# Reading a nanobody's interface with the toxin CcdB

The target is toxin CcdB from Sphingomonadales: MAQFDVFRLDADTMVVDVQSDFHEGLRSRLTVPVQEVDVAGHRAKTRLNPIVVMNGQNFVVMTEWAASVPDGLLRQPVGSLADHRDVIIGAFDMLLTGF

The starting nanobody (VHH) is: QVQLVESGGGLVQAGGSLRLSCAVSGRTFSVNAVGWFRQAPGKEREFVAGIALRGGTTYVADSAKGRFTISRDNAKNSVYLQMDSLKPEDTALYYCAASTIGSIFFLKVERVYDYWGQGTQVTVSS

Predicted complex (target, then binder):
């Protein structure tokens, strides 16, 4: 399990683990839903809800829907968004500060 | 440490209505969402409707949209599922469940629900 790993929780639900590996002992991980661009609709392409690419597919990061989930739900990642680290952290900066 | 008790199930003819109740007790301060799920014989359990308790926002599965309404009564620590225009395919064992995760995006995700009731049977005859 690594920061920015992506997990599928059910057929319609995917989340990215955004919690720092420094905090891996907490039994839970802060996660953010990611949705395919055609499902996300009009929320795409903002600082708060950036577009990222995983496995050749475009996703919208739904930053304001962040939630902590137990470690046991985060098994067998389907990909990683580590290459989008700065844009995802910037979305959290926008959420937390407005900048 | 959270207990959930369903009631209100029964036998009803197609087109009829039932109201299910979910009484939530115990350490309720940690409960941030309540969902209703159902399981018909030989099928997987599926999401029906949920409510995020802090904002009161609800989400209803497509199969029940327009027919079922979820609501809450904070004074009684209860959540209700009003089921109208019932069809034989609504026949199932109905469960209420509680989660510490109150985000609307997670209301439909069965795996995030930590506490479950024993279920109440709904049978819709044709």
């Amino acid at each position: 399990m690594a920061q920015f790993d992506v997990f599928r929780l059910d057929a319609d639900t995917m989340v990215v683990d955004v919690q720092s590996d420094f905090h891996e002992g907490l039994r839970s991980r802060l996660t953010v839903p990611v949705q395919e661009v055609d499902v996300a609709g009009h929320r795409a392409k903002t600082r708060l809800n950036p577009i990222v690419v995983m496995n050749g597919q475009n996703f919208v990061v739904m930053t304001e829907w962040a939630a902590s989930v137990p470690d046991g739900l985060l098994r067998q990642p389907v990909g990683s968004l580590a290459d989008h680290r700065d844009v995802i952290i910037g979305a959290f900066d926008m959420l937390l500060t407005g900048f | 440490q959270v207990q959930l008790v369903e009631s209100g199930g029964g036998l009803v003819q197609a087109g009829g209505s039932l109201r299910l109740s979910c009484a939530v007790s115990g350490r309720t301060f940690s409960v941030n969402a309540v969902g209703w799920f159902r399981q018909a014989p030989g099928k997987e359990r599926e999401f029906v409707a949920g409510i995020a308790l802090r904002g009161g926002t609800t989400y209803v599965a497509d199969s029940a949209k327009g027919r079922f309404t979820i609501s809450r009564d904070n004074a009684k620590n209860s959540v209700y599922l009003q089921m109208d225009s019932l069809k034989p395919e609504d026949t199932a064992l109905y469960y209420c469940a509680a989660s510490t995760i109150g985000s609307i995006f997670f209301l439909k995700v069965e795996r995030v629900y930590d506490y479950w009731g024993q279920g109440t049977q709904v049978t819709v005859s044709s």

Numbering runs sequentially along each chain, with no antibody scheme. The site on CcdB combines strand residues (including L9, T13, V15, P33, Q35, A67 and V69), the loop carrying W65, and helical L73. The nanobody meets it with CDR3. Binder F105 lies against target T13, P33, Q35 and W65, and binder F106 against L9, V15, P33, A67 and V69. Around them, binder I101 meets V69, K108 hydrogen-bonds to T13, V109 rests on T13, and R111 reaches L73.

No measured affinities back any of this; structures and outcomes alike are predictions. Each variant is built on and compared with the reference, meaning the best design so far. All mutations are in the binder.

## The CDR3 loop, from target L73 to W65

V109S with R111V renders the binder less potent in the prediction. The contacts with target T13 and L73 come from a branched hydrocarbon and a long arginine stem, so a polar serine and a short valine plausibly cover less surface. The variant has no reliable modelled pose, and the starting design remains the reference.

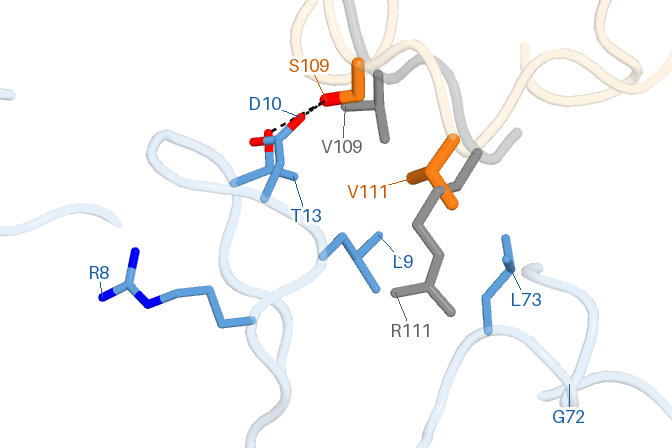
R111V and V109S near target L9, T13 and L73, with old side chains gray, new ones orange and target residues blue. In every panel, a dashed line is a polar contact in that particular model; only those that persist from model to model count as bonds in the text.

For this binder, T100S with S103Q is predicted to help binding. Position 100 makes no lasting contact either way. Binder S103 only grazes target W65, whereas the longer glutamine lies against it. That extra reach is the likely benefit, though the mutations aren't tested separately. Both go into the reference.

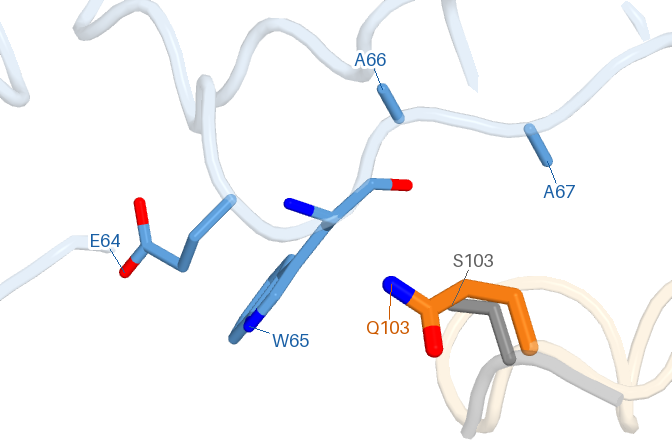
S103Q beside target W65 and A67.

The binder is next changed by Q103L and F105T, and a large impairment is predicted. Threonine is much too small to replace a ring spanning target T13, P33, Q35 and W65, while leucine removes the amide beside W65. Either could matter, and no dependable pose emerges to separate them.

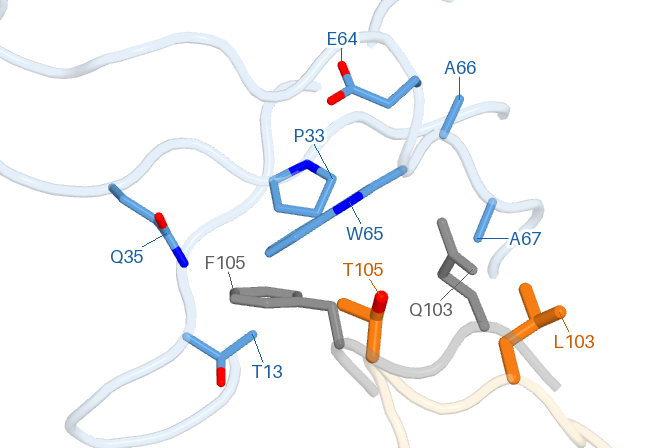
F105T and Q103L near target T13, P33, Q35 and W65.

With F105Y and R111Y in place, the target is predicted to be engaged far worse than by the reference. Tyrosine keeps the ring at 105 but adds a hydroxyl that needs room and a partner. At 111, a rigid ring replaces a flexible cation that here brushes target R8, L9 and L73. The placement is uncertain, so I can't single out the hydroxyl.

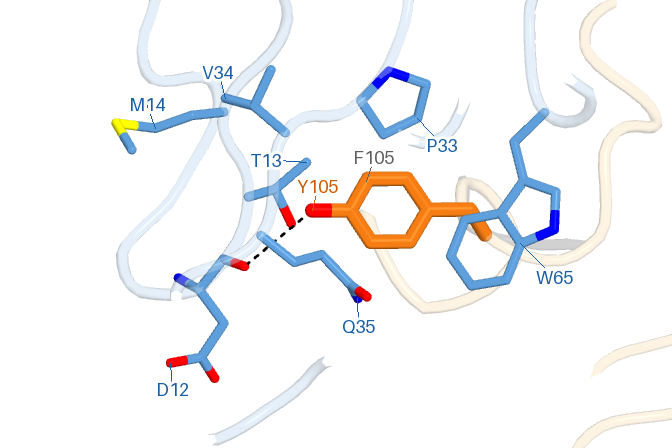
F105Y near target T13, P33, Q35 and W65.

## The strand from target A67 to P70 and its neighbours

I101V with D114A renders the binder more potent in the prediction. Valine still rests on target V69, and position 114 has no stable contact before or after. Meanwhile binder Q103 gains target A67, and binder F105 lets go of Q35. The loop may seat differently with a smaller residue at 101, but losing the charge at 114 could also contribute. Both mutations are kept.

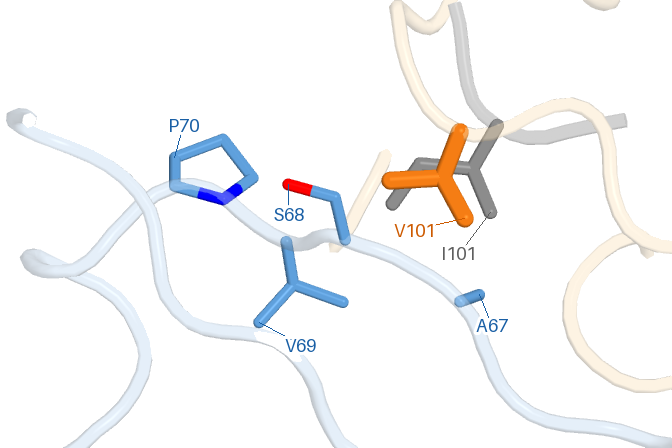
I101V beside target V69 and P70.

For this binder, S100V with F105W is expected to hinder binding severely. Binder S100 just skims target P70, while F105 fits among T13, P33 and W65. Tryptophan's larger ring system may not fit that space, though the valine is also a suspect and no trustworthy pose is available.

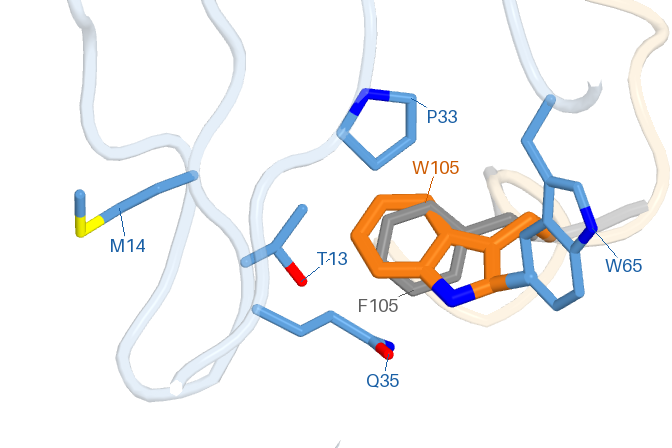
F105W among target T13, P33 and W65.

Changing the binder by G55D and Q103S brings a predicted impairment. Position 55, in CDR2, has no persistent target contact as either residue. Serine at 103 only grazes target W65 and A67, which glutamine covers, and binder F106 loses P33. This supports the value of reach at 103, although replacing a glycine can carry its own conformational cost.

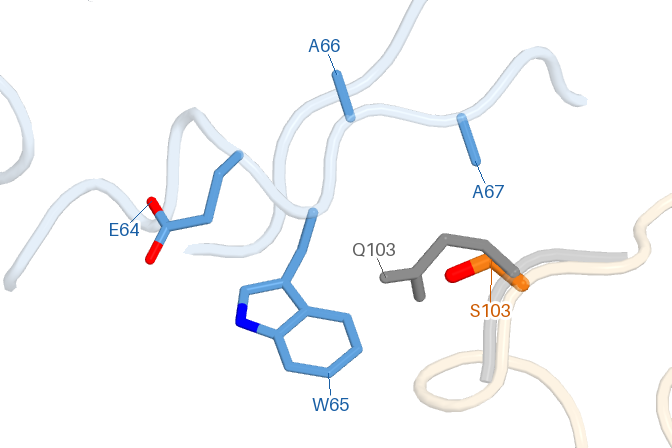
Q103S beside target W65 and A67.

With V101F and F105I in place, modelled engagement is far poorer than the reference's. A bulky ring replaces the valine against target V69, and a branched chain replaces the flat ring against T13, P33 and W65. No convincing pose results. Both sites stay hydrophobic, which suggests that shape matters at one or both.

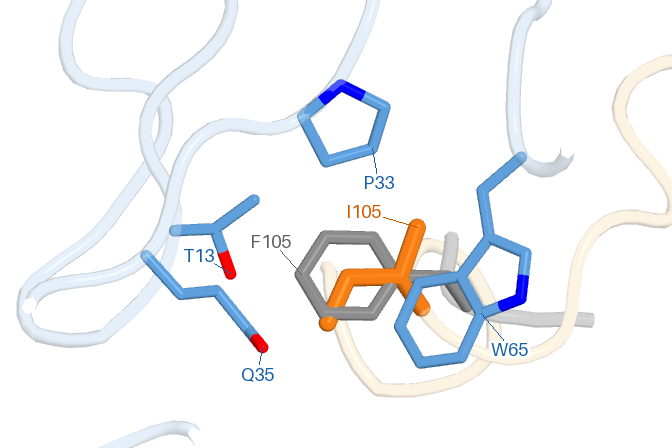
F105I near target T13, P33 and W65.

## The L9 and L73 patch, and the W65 edge

I104A with V112L renders the binder more potent in the prediction. Position 104 holds no regular contact with either side chain. Binder V112 rests on target L73, whereas leucine lightly touches L9, V69 and L73. A longer hydrocarbon may suit this nonpolar patch, but such faint contacts don't really explain the gain. Both mutations join the reference.

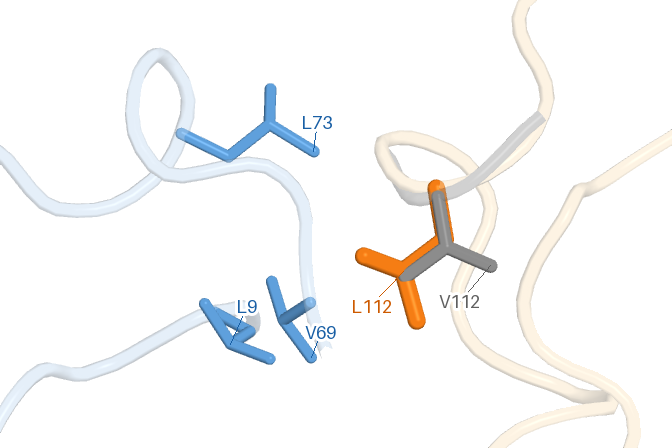
V112L near target L9, V69 and L73.

For this binder, Q103V with R111L is predicted to hinder binding. Valine keeps target A67 but loses W65. In the current reference, binder R111 lies along target L9 and hydrogen-bonds to the backbone of L73. Leucine touches both residues, but its side chain can't make that bond. Each mutation therefore gives up a plausible source of affinity.

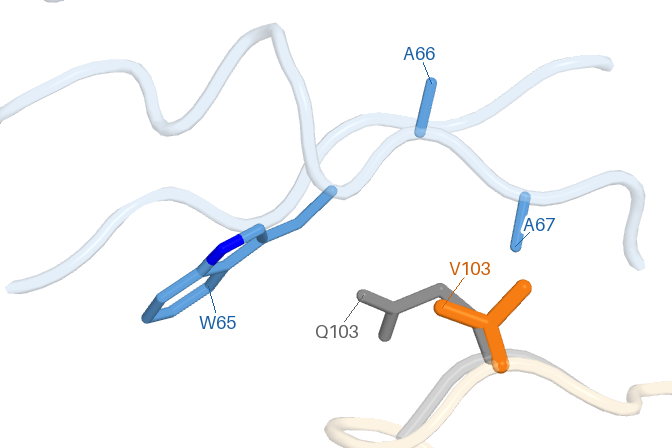
Q103V beside target W65 and A67.

The binder is changed by Q103W and L112I, and the predicted result is a large impairment. Tryptophan may be too bulky for glutamine's place against target W65 and A67. Isoleucine moves the branch closer to the backbone, possibly disturbing the light contacts with L9, V69 and L73. Without a credible pose, both ideas remain guesses.

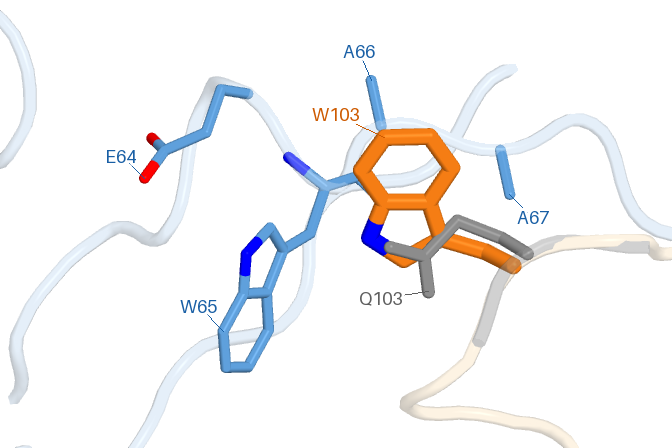
Q103W near target W65 and A67.

With S100D and R111S in place, the target is expected to be engaged far worse than by the reference. Aspartate skims target P70 just as serine does. Serine at 111 loses the backbone hydrogen bond and only brushes L9 and L73. Binder L112 settles onto L73, but V101 loses V69. I read this as a loosened loop, with the added negative charge another possible cost.

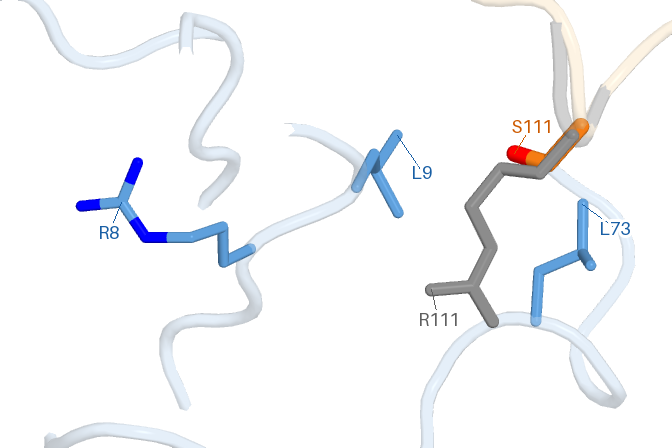
R111S near target R8, L9 and L73.

S100V with Q103M renders the binder less potent in the prediction. Valine sits more fully against target P70, and methionine keeps both W65 and A67, so the contacts don't account for the decline. Glutamine's polar tip may be useful, or position 100 may prefer serine.

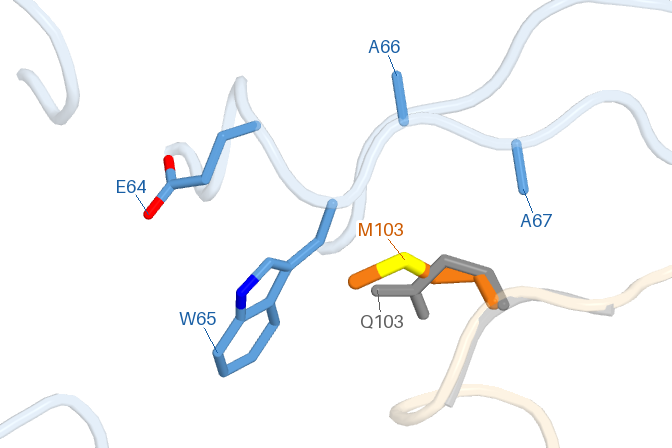
Q103M beside target W65 and A67.

For this binder, Q103E with R111L hinders predicted binding. Glutamate keeps target W65 but loses A67, and it brings a negative charge near target E64, which may be unfavorable. Leucine again touches L9 and L73 without the hydrogen bond, and binder V101 loses V69. Since R111L appears in both this variant and an earlier weaker one, glutamate can't take the blame alone.

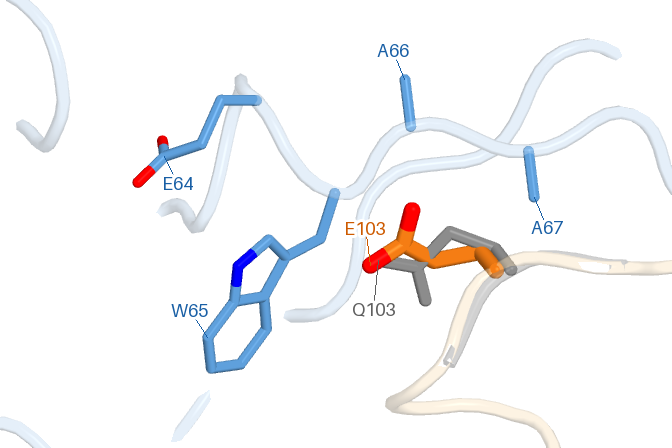
Q103E near target E64, W65 and A67.

## The strands around target L9 and T13, with the flanking contacts

Changing the binder by Q103V and V109R leads to a large predicted impairment. Binder V109 now rests on target L9 and T13, a snug place for a long, charged arginine. No pose is well supported. Q103V with R111L costs less, so I suspect V109R, though that comparison doesn't isolate it.

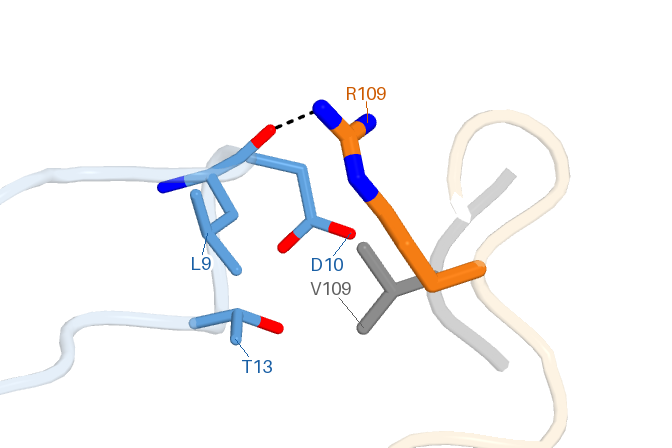
V109R near target L9, D10 and T13.

With Q103R and R111H in place, computed engagement falls far below the reference's. Arginine at 103 keeps target W65 and hydrogen-bonds to the backbone of E64 and A66, but loses A67. Histidine at 111 touches L73 while giving up L9 and the backbone bond. New hydrogen bonds don't guarantee a gain, perhaps because they must repay the cost of displacing water.

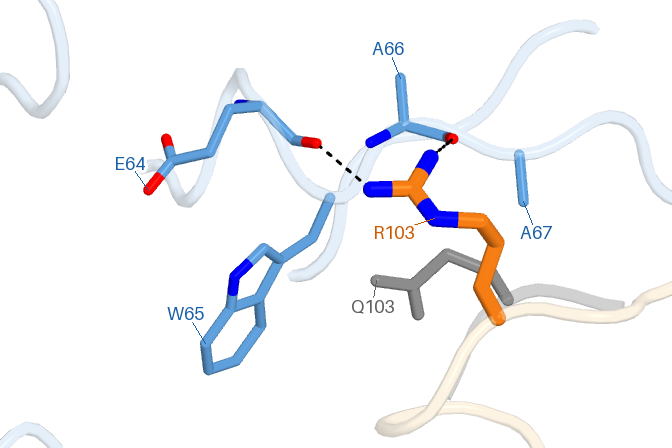
Q103R beside target E64, W65 and A66.

F106K with R111Q renders the binder far less potent in the prediction. Binder F106 covers target L9, V15, P33 and A67, a nonpolar surface with little to offer a lysine's charge. Glutamine also shortens and neutralizes the side chain that reaches the L73 backbone. Burying a charge is the obvious concern, but the variant can't be placed reliably.

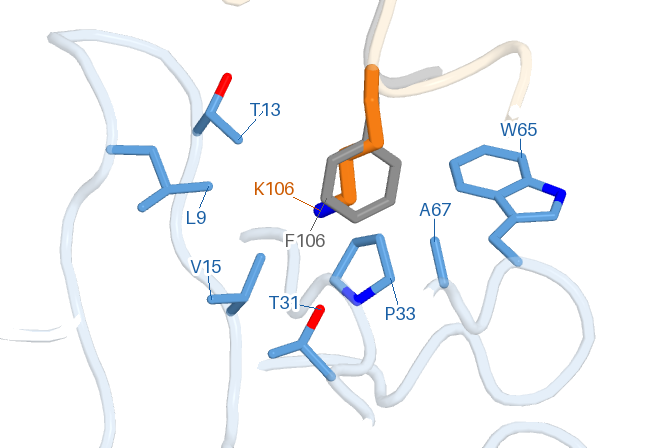
F106K near target L9, V15, P33 and A67, with the variant laid onto the earlier design's pose.

For this binder, V109I with L112V is predicted to hinder binding. Isoleucine keeps target L9 and T13, and valine at 112 rests on L73 in place of leucine's lighter, broader touch. Binder R111 even gains a hydrogen bond to the backbone of target R8. The contacts offer no clear explanation, although the result agrees with the earlier gain when L112 arrives.

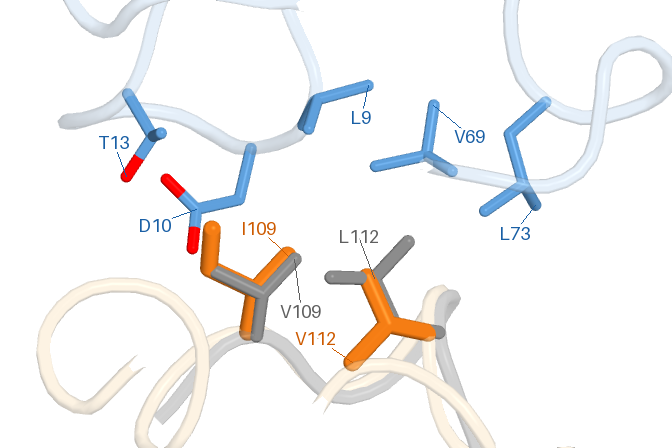
V109I and L112V near target L9, T13, V69 and L73.

## What this surface of CcdB wants

The best design carries T100S, I101V, S103Q, I104A, V112L and D114A: QVQLVESGGGLVQAGGSLRLSCAVSGRTFSVNAVGWFRQAPGKEREFVAGIALRGGTTYVADSAKGRFTISRDNAKNSVYLQMDSLKPEDTALYYCAASSVGQAFFLKVERLYAYWGQGTQVTVSS

Its predicted binding is far better than the starting nanobody's, and its modelled interface is moderately confident.

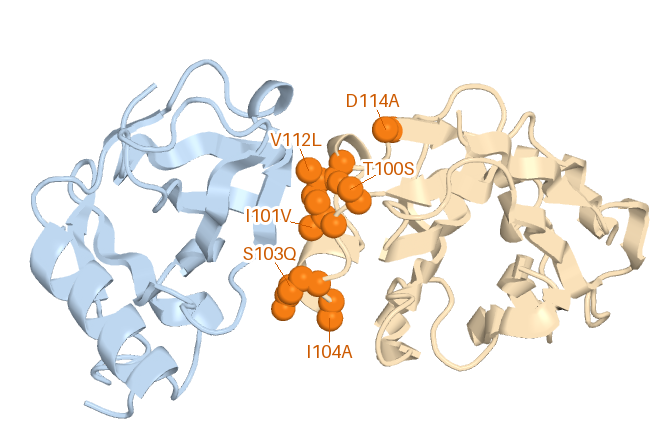
The final complex, with the target pale blue, the binder pale orange and side chains that differ from the start as orange spheres.

Because the mutations come in pairs, these preferences are inferences. The predictions favor a core of two phenylalanines, binder F105 against target T13, P33 and W65, and binder F106 against L9, V15, P33 and A67. Compact valines flank it, V101 on target V69 and V109 on L9 and T13. Position 103 does best with neutral, polar glutamine reaching W65 and A67. Binder R111 supplies both a long stem for L9 and a hydrogen bond to the L73 backbone. K108 hydrogen-bonds to T13 but is never varied. S100, A104, L112 and A114 accompany the gains with little or no direct contact.

The predictions argue against resizing or reshaping F105, putting charge at 106 or 109, adding bulk at 101, and replacing Q103 or R111. They favor side chains that fit this mostly nonpolar surface closely, and extra contacts alone don't make a variant better.